Q: The target is BrxF, a P-loop-containing protein of the BREX-3 system from Paenibacillaceae.

Target sequence: MTELQDLLSLEIEATRSKRNKMLYVVSNHVSPDELEQVIQQIGIPAVHVSLLLSEQLRMLPLERRPFEVGKILRSLVMRVNNDVIFLNHIEYLFDRELKQNPIRLFENLSGNKIIIIRWPGTVECGSLKYATPEHHENYQSDNSYASYIIEI

Starting nanobody, numbered sequentially like the target: EVQLLESGGGEVQPGGSLRLSCAASGFTVSDYNMSWYRQAPGKQREWVSTIFDAGSTYYAESVKGRFTISRDNAKNTLYLQMSSLRAEDTAVYYCARFNPTVTVKTSSVSYVWGQGTLVTVKP

Predicted starting complex, target first:
């Protein structure tokens, strides 16, 4: 038993009724490996997003890579035999050469499936953040996603 | 059981053409990203071309304009049309399927490989 397993199960069920079937998990006190283990104990498959993308994109010219990111992820999500999927290790999506807006990407992936995302950055006042403002991979959402975020 | 079987290799003169085939069984070719790789004697295996499940195609710079990847979904077969062949194209050519595995217990990526077909461009 963990209180974390019970919390995640409840939050996932609450996500089923939301406009966008996505849940952002910000890990302040739980290691990424511990979170993934609990997700697996619940019976939810976990995707290593950066590995999946890098293996398929590395041979492509940089200017062509942005066009394939969404297709690769959608193809995988549609083939996984579960209505809930956990996206972990998403850091490659912040690479400026990929030209992705990760939150929009996840909105588009959610629909028939619930998408749980481990957010590798922080959250402030309902705004998801990644890297510092001075960093070339800096990302910040507006605060309209606050109801989709949990901190653990 | 997933299998890939290449054919169509052989000897050809410089400037010649060959068409390689990769017959797939155990899966539908158009559902996966499919690639051709090659390995010349004493060298590392190198990427040649990929066709993505959605249909987009990409080529290594060394073959762009000379090679064309395609598939025939009715025959469940991947093709590599090679033209303007050069001595440096001599290699064993491999068909490959990108193979992501995502289950509750496993998240990994690998490739499923064929046995290869030899292309020799005579000097």
């Amino acid at each position: 038993m963990t209180e974390l397993q019970d919390l995640l199960s409840l939050e996932i069920e609450a996500t089923r009724s939301k406009r966008n079937k996505m849940l952002y998990v910000v890990s302040n006190h739980v290691s990424p490996d511990e979170l993934e283990q609990v997700i697996q104990q619940i019976g939810i498959p976990a995707v290593h997003v950066s590995l999946l993308l890098s293996e398929q994109l590395r041979m492509l010219p940089l200017e062509r890579r942005p066009f394939e990111v969404g297709k690769i992820l959608r193809s995988l999500v549609m083939r996984v035999n579960n209505d809930v999927i956990f996206l972990n290790h998403i850091e490659y999506l912040f690479d400026r050469e990929l030209k992705q807006n990760p939150i929009r990407l996840f909105e588009n992936l959610s629909g028939n499936k619930i998408i749980i995302i481990r957010w590798p950055g922080t959250v402030e006042c309902g705004s998801l953040k990644y890297a510092t403002p001075e960093h070339h991979e800096n990302y910040q959402s507006d605060n309209s996603y606050a109801s989709y975020i949990i901190e653990i | 059981e997933v299998q890939l079987l290449e054919s169509g290799g052989g000897e050809v003169q410089p400037g010649g053409s060959l068409r390689l085939s990769c017959a797939a069984s155990g899966f539908t070719v158009s559902d996966y990203n499919m690639s051709w790789y090659r390995q010349a004697p004493g060298k590392q295996r190198e990427w040649v071309s990929t066709i993505f499940d959605a249909g987009s195609t990409y080529y290594a710079e060394s073959v762009k304009g000379r090679f064309t990847i395609s598939r025939d979904n009715a025959k469940n077969t991947l093709y590599l049309q090679m033209s303007s062949l050069r001595a440096e194209d001599t290699a064993v050519y491999y068909c490959a399927r990108f193979n992501p595995t995502v289950t509750v217990k496993t998240s990994s990526v690998s490739y499923v490989w064929g046995q290869g077909t030899l292309v020799t461009v005579k000097p």

A: All structures and binding changes here are computed predictions, with none confirmed by measurement.

Q: The first mutant is p.Phe98Leu + p.Lys105Arg, in the binder's CDR3. Phe98 rests on the target's helical Leu52, Glu55 and Gln56, while Lys105 grazes its Gln40. How does the pair fare against the start?

A: It is predicted to fare far worse, so the start remains the working design. No reliable bound arrangement emerges. Leucine may cover the helix less well than a ring, but the two swaps cannot be separated.

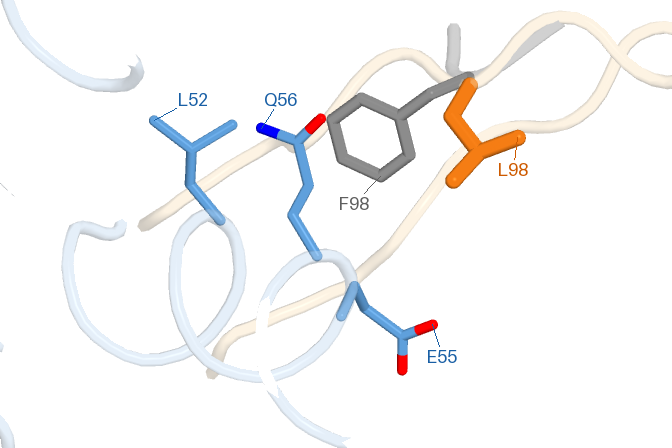
The p.Phe98Leu swap laid onto the earlier design's pose, with the old side chain gray, the new one orange, and target Leu52, Glu55 and Gln56 blue. These views use one predicted model apiece and draw its polar contacts as dashes; the text counts only contacts that most of the models share.

Q: In CDR1, Asp31 hydrogen-bonds through its backbone to target Arg79. True or false: p.Asp31Leu would cost some binding.

A: False; predicted binding stays about the same, and the swap is not kept. The backbone bond survives, which may explain why the side chain matters little. Binder Tyr32 gains contact with Arg79, while binder Val104 loses its backbone hydrogen bond to target Gln40.

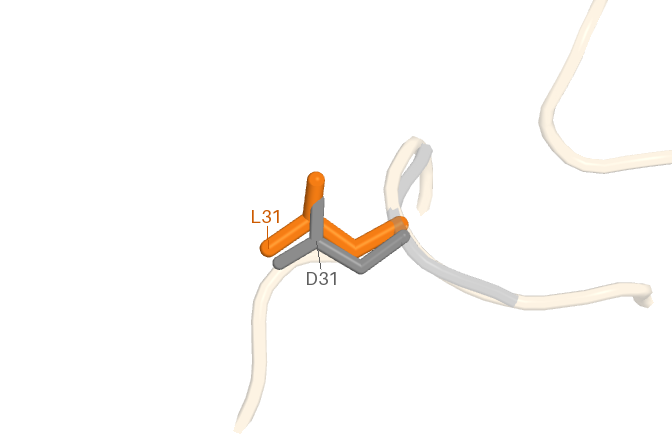
The p.Asp31Leu swap, with no target residue near enough to draw.

Q: Binder Phe98 lies against target Leu52, Glu55 and Gln56. True or false: with p.Phe98Tyr, the nanobody no longer binds as well as the working design.

A: True, it is expected to bind far less well, and phenylalanine stays. The mutant cannot be placed with confidence. Tyrosine adds only a hydroxyl, so the site may lack room or a partner for that group.

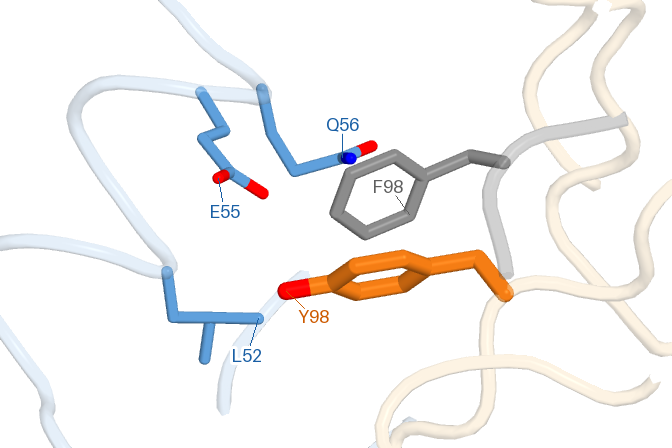
The p.Phe98Tyr swap beside target Leu52, Glu55 and Gln56.

Q: Asn33 in CDR1 hydrogen-bonds to target Gln56. Does binding rise after p.Asn33Thr?

A: Yes, predicted binding rises, and this becomes the working design. Threonine keeps the bond, and binder Phe52 now also touches Gln56. The shorter, branched side chain may let its neighbours fit more closely around that glutamine.

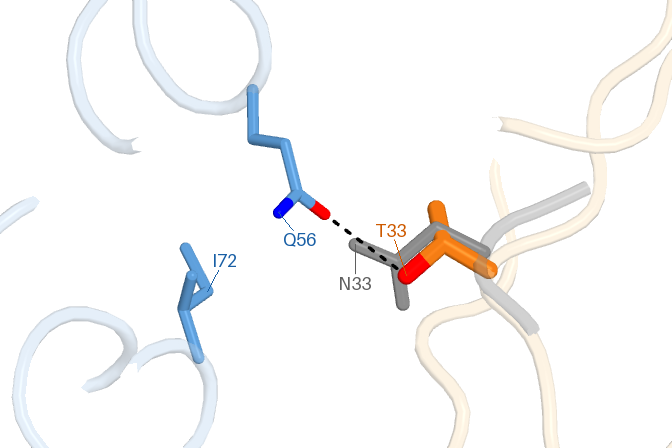
The p.Asn33Thr swap with target Gln56 and Ile72.

Q: Ser107 in CDR3 touches the target's strand at Val47 and His48, hydrogen-bonding to the His48 backbone. Does p.Ser107Gly outperform the working design?

A: No, it underperforms by a wide margin in the prediction and is dropped. Its placement is uncertain. Glycine removes the hydroxyl and adds flexibility, either of which could loosen the loop from the strand.

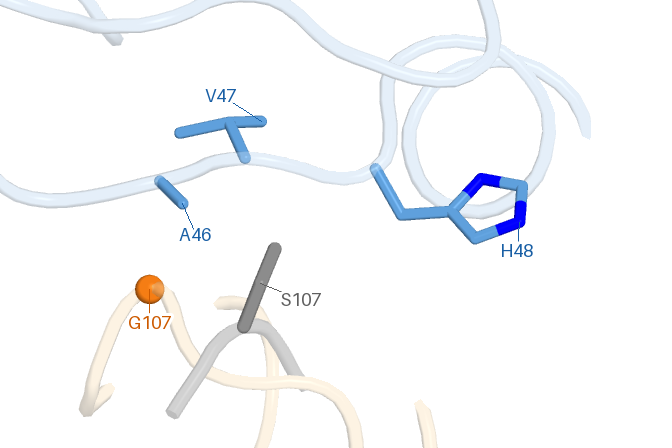
The p.Ser107Gly swap beside target Ala46, Val47 and His48.

Q: How does p.Ser107Leu fare, putting a larger side chain where that serine meets target Val47 and His48?

A: It is computed to fare far worse, so serine stays. Leucine touches His48 but loses the hydrogen bond and the Val47 contact, and binder Val109 parts from target Leu52. With both smaller and larger replacements faring poorly, the hydroxyl is probably what counts.

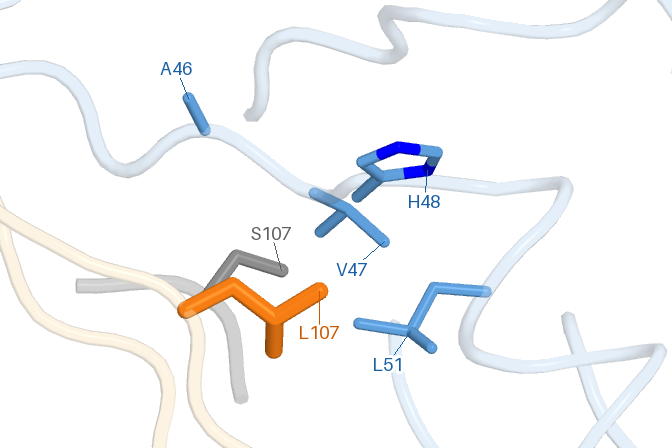
The p.Ser107Leu swap with target Ala46, Val47, His48 and Leu51.

Q: Asp53 in CDR2 hydrogen-bonds to target Ser75 and forms a salt bridge with Arg79; binder Lys105 brushes target Gln40. True or false: p.Asp53Ser + p.Lys105Asn would cost some binding.

A: True, much of the predicted binding is lost, and neither swap is kept. There is no dependable model of the complex. Serine lacks aspartate's charge and reach, a plausible cause, although the other swap may contribute.

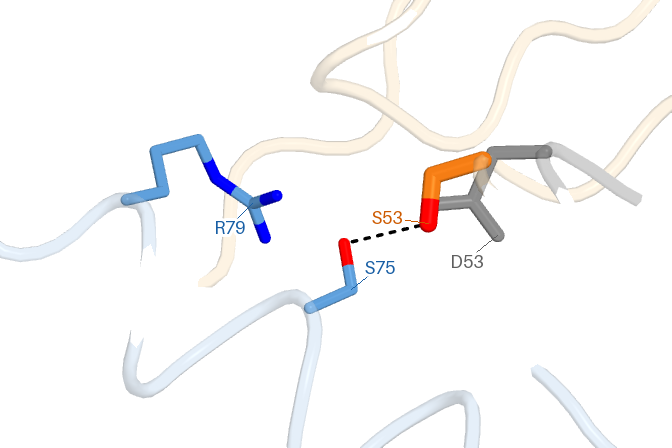
The p.Asp53Ser swap near target Ser75 and Arg79.

Q: Tyr58 in CDR2 sits against target Leu60, Arg64 and Glu68, and hydrogen-bonds to that glutamate. True or false: with p.Tyr58Leu, the nanobody no longer binds as well.

A: True, modelled binding is far weaker, and the working design stands. No clear binding position emerges. Leucine offers neither a flat ring nor a hydroxyl, so both packing and polar contact probably suffer.

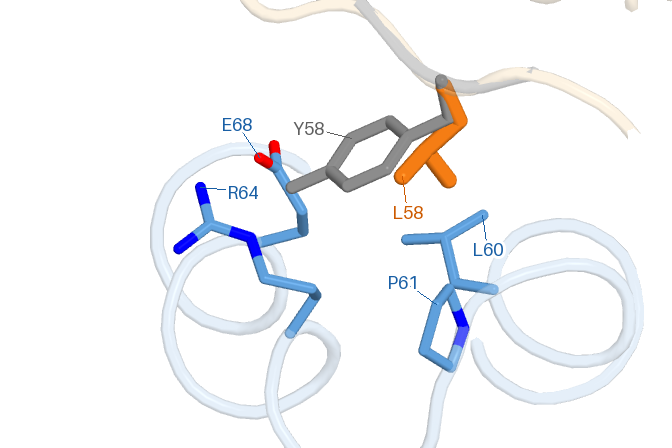
The p.Tyr58Leu swap laid onto the earlier pose, with target Leu60, Pro61, Arg64 and Glu68.

Q: Phe52 in CDR2 nestles among target Gln56, Leu60, Glu68 and Ile72. Determine whether binding rises after p.Phe52Val.

A: No, predicted binding falls steeply, and the swap is set aside. The new contacts are uncertain, but valine is probably too short to span the hydrophobic patch formed by Leu60 and Ile72.

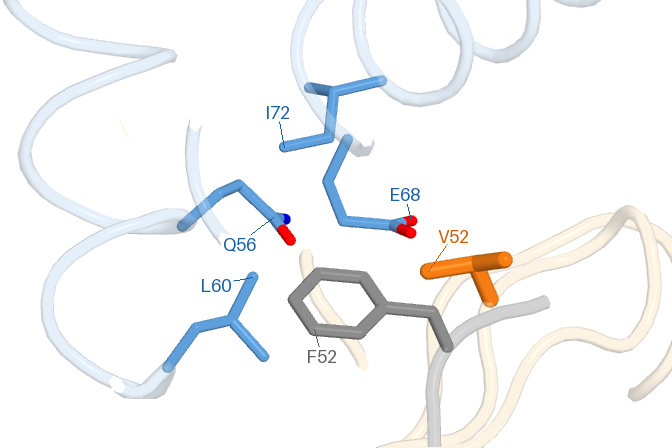
The p.Phe52Val swap among target Gln56, Leu60, Glu68 and Ile72.

Q: Binder Phe98 now rests on target Glu55 and Gln56. Does p.Phe98Gln outperform the working design?

A: No, it is predicted to underperform badly and is discarded. It finds no convincing position on the target. Although those neighbours have polar tips, their carbon stems may suit a broad ring better than a flexible amide.

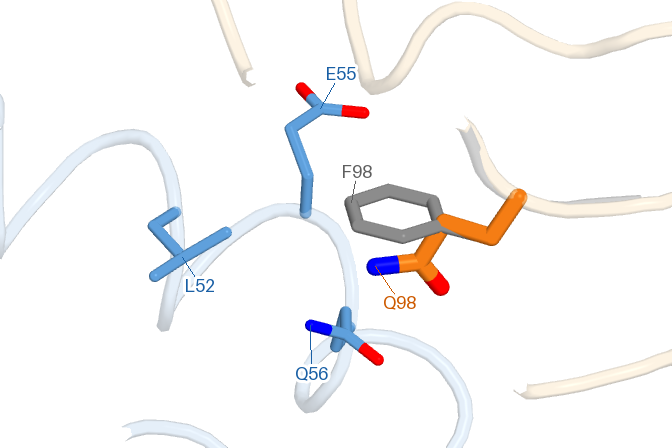
The p.Phe98Gln swap laid onto the earlier pose, with target Leu52, Glu55 and Gln56.

Q: Back at binder Tyr58, which touches target Leu60 and Arg64 and bonds to Glu68, how does p.Tyr58Trp fare?

A: Far worse, by prediction, so tyrosine remains. The bound arrangement is unresolved. Tryptophan is bulkier and positions its hydrogen-bond donor differently; together with the leucine result, this suggests a need for tyrosine's particular shape and hydroxyl.

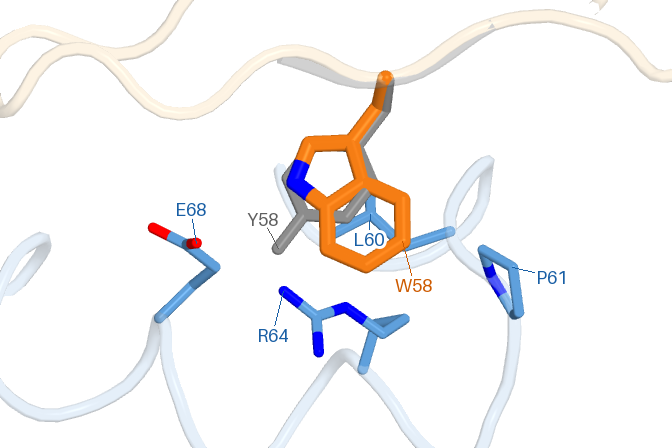
The p.Tyr58Trp swap laid onto the earlier pose, with target Leu60, Pro61, Arg64 and Glu68.

Q: Val29 in CDR1 has no lasting target contact, while binder Phe98 meets target Glu55 and Gln56. True or false: p.Val29Phe + p.Phe98Tyr would cost some binding.

A: True, the computed loss is large, and both are dropped. No trustworthy complex emerges. Tyrosine at 98 is already damaging alone in the starting design, so it could explain this, leaving the effect of Phe29 unknown.

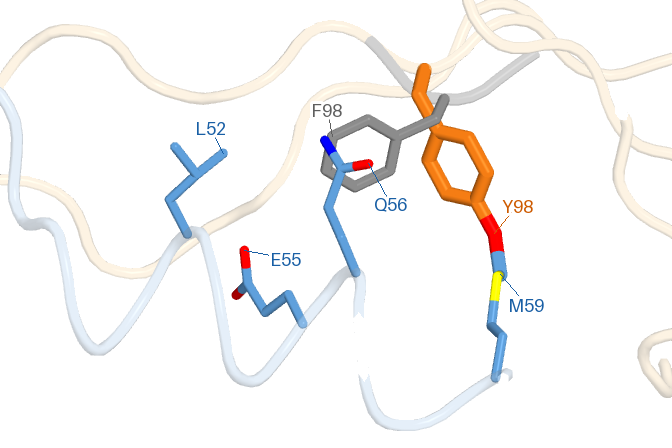
The p.Phe98Tyr swap with target Leu52, Glu55, Gln56 and Met59.

Q: Pro100 in CDR3 leans on the target's helical Leu76. True or false: with p.Pro100Ala, the nanobody no longer binds as well.

A: False; it is predicted to bind better and becomes the working design. Alanine only skims target Leu52 and Leu76, but binder Val102 gains contact with target Pro45, and binder Ser107 adds a hydrogen bond to the target's Ala46 backbone. Ser107 stops packing against target Val47 and His48, and binder Val109 leaves Leu52. Removing proline's constraint may let the loop settle more favorably.

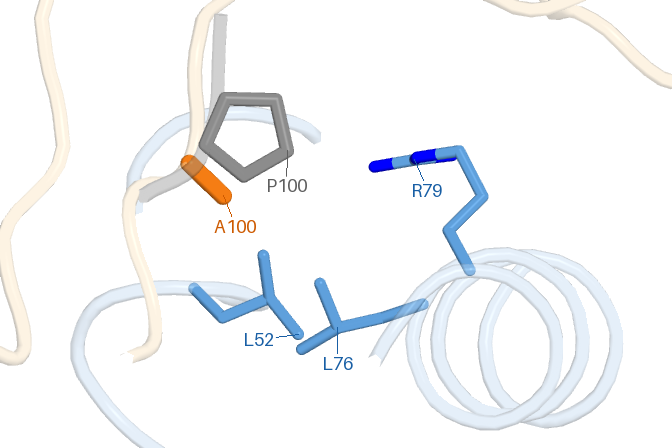
The p.Pro100Ala swap near target Leu52, Leu76 and Arg79.

Q: Further along CDR3, Val104 contacts target Gln40, Gly43 and Ile44, and Thr106 just reaches target Ala46. Does p.Val104Pro + p.Thr106Gly outperform the working design?

A: Yes, it outperforms in the prediction, and both swaps carry forward. Each new residue keeps its predecessor's contacts. Binder Thr103 gains a backbone-to-backbone hydrogen bond with Ala46 as Ser107 loses its bond there, and binder Lys105 settles against Gln40. Rigid proline and pliable glycine may together favor a turn that fits the strand, though neither can take sole credit.

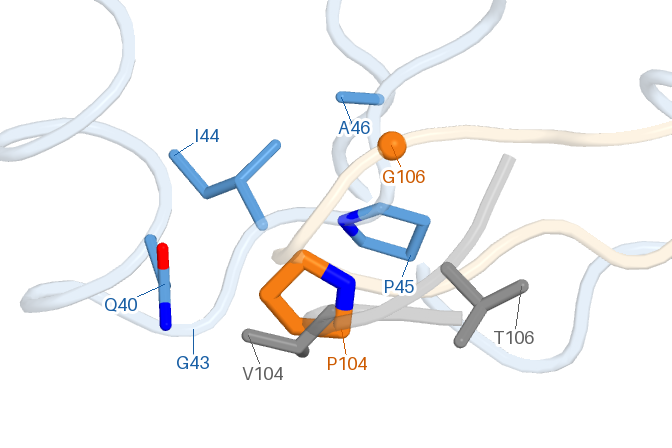
The p.Val104Pro + p.Thr106Gly swaps with target Gln40, Gly43, Ile44, Pro45 and Ala46.

Q: Binder Gly106 only grazes target Ala46. Does binding rise after p.Gly106Ile?

A: No, expected binding falls sharply, so glycine stays. Isoleucine makes no consistent target contact. Binder Thr103 loses its bond to Ala46, although Ser107 regains one and the binder's Pro104 backbone bonds to target Gln40. Like the earlier threonine, isoleucine branches near the backbone, which may hinder the turn that glycine allows.

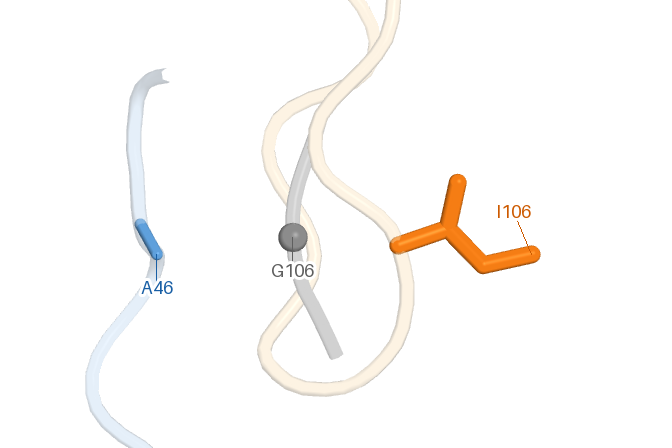
The p.Gly106Ile swap beside target Ala46.

Q: Binder Lys105 lies against target Gln40. How does p.Lys105Leu fare compared with the working design?

A: About equally in the prediction, and lysine is retained. Leucine also rests against Gln40, suggesting that this contact does not need a positive charge.

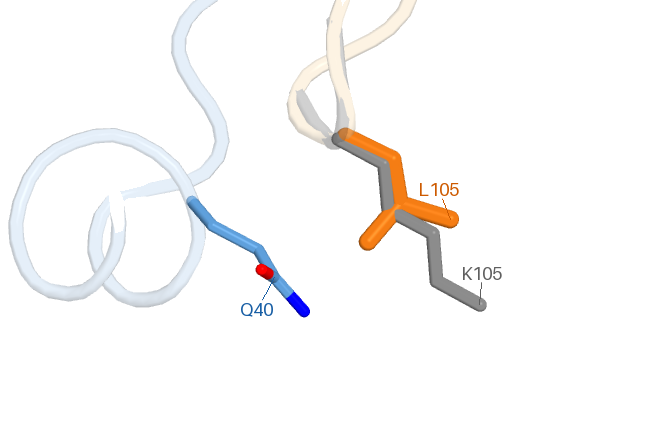
The p.Lys105Leu swap beside target Gln40.

Q: Which design ranks best overall?

A: The one carrying p.Asn33Thr + p.Pro100Ala + p.Val104Pro + p.Thr106Gly. It is predicted to bind far better than the start, with a confidently modelled interface.

Its sequence: EVQLLESGGGEVQPGGSLRLSCAASGFTVSDYTMSWYRQAPGKQREWVSTIFDAGSTYYAESVKGRFTISRDNAKNTLYLQMSSLRAEDTAVYYCARFNATVTPKGSSVSYVWGQGTLVTVKP

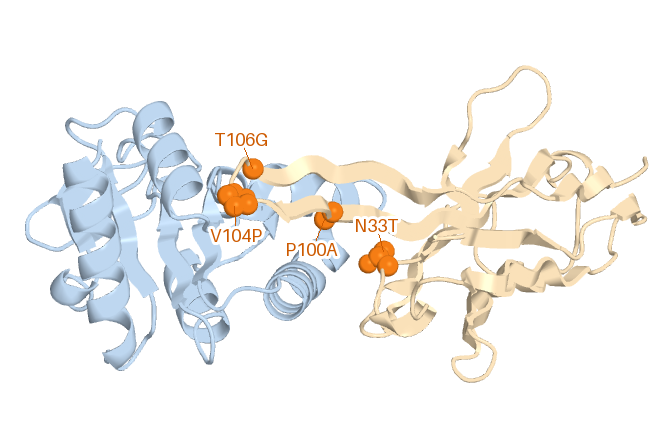
The whole final complex, with the target pale blue, the binder pale orange and side chains that differ from the start as orange spheres.

Q: What does this target want from a binder?

A: The predictions favor closely fitted aromatic rings on the target's helices and the loop between them: binder Phe52 on Leu60 and Ile72, binder Tyr58 bonding to Glu68, and binder Phe98 across Leu52, Glu55 and Gln56. Every mutant altering these ranks far lower, even with another aromatic.

Around them, small polar binder residues are favored: Thr33 for target Gln56, Ser107 for the target's His48 backbone, and probably Asp53 for target Ser75, though it is only changed as part of a pair. Binder Trp47, Ser56, Val102 and Val109 also contact the target, but their alternatives are untested.

In CDR3, shape appears to matter. The predictions favor Ala100, and Pro104 together with Gly106, where binder Thr103 pairs with the target's Ala46 backbone. Binder positions 31 and 105 accept leucine without clear benefit. The changes to avoid are replacing the three rings, removing the hydroxyl at 107, and putting a bulky branched residue at 106.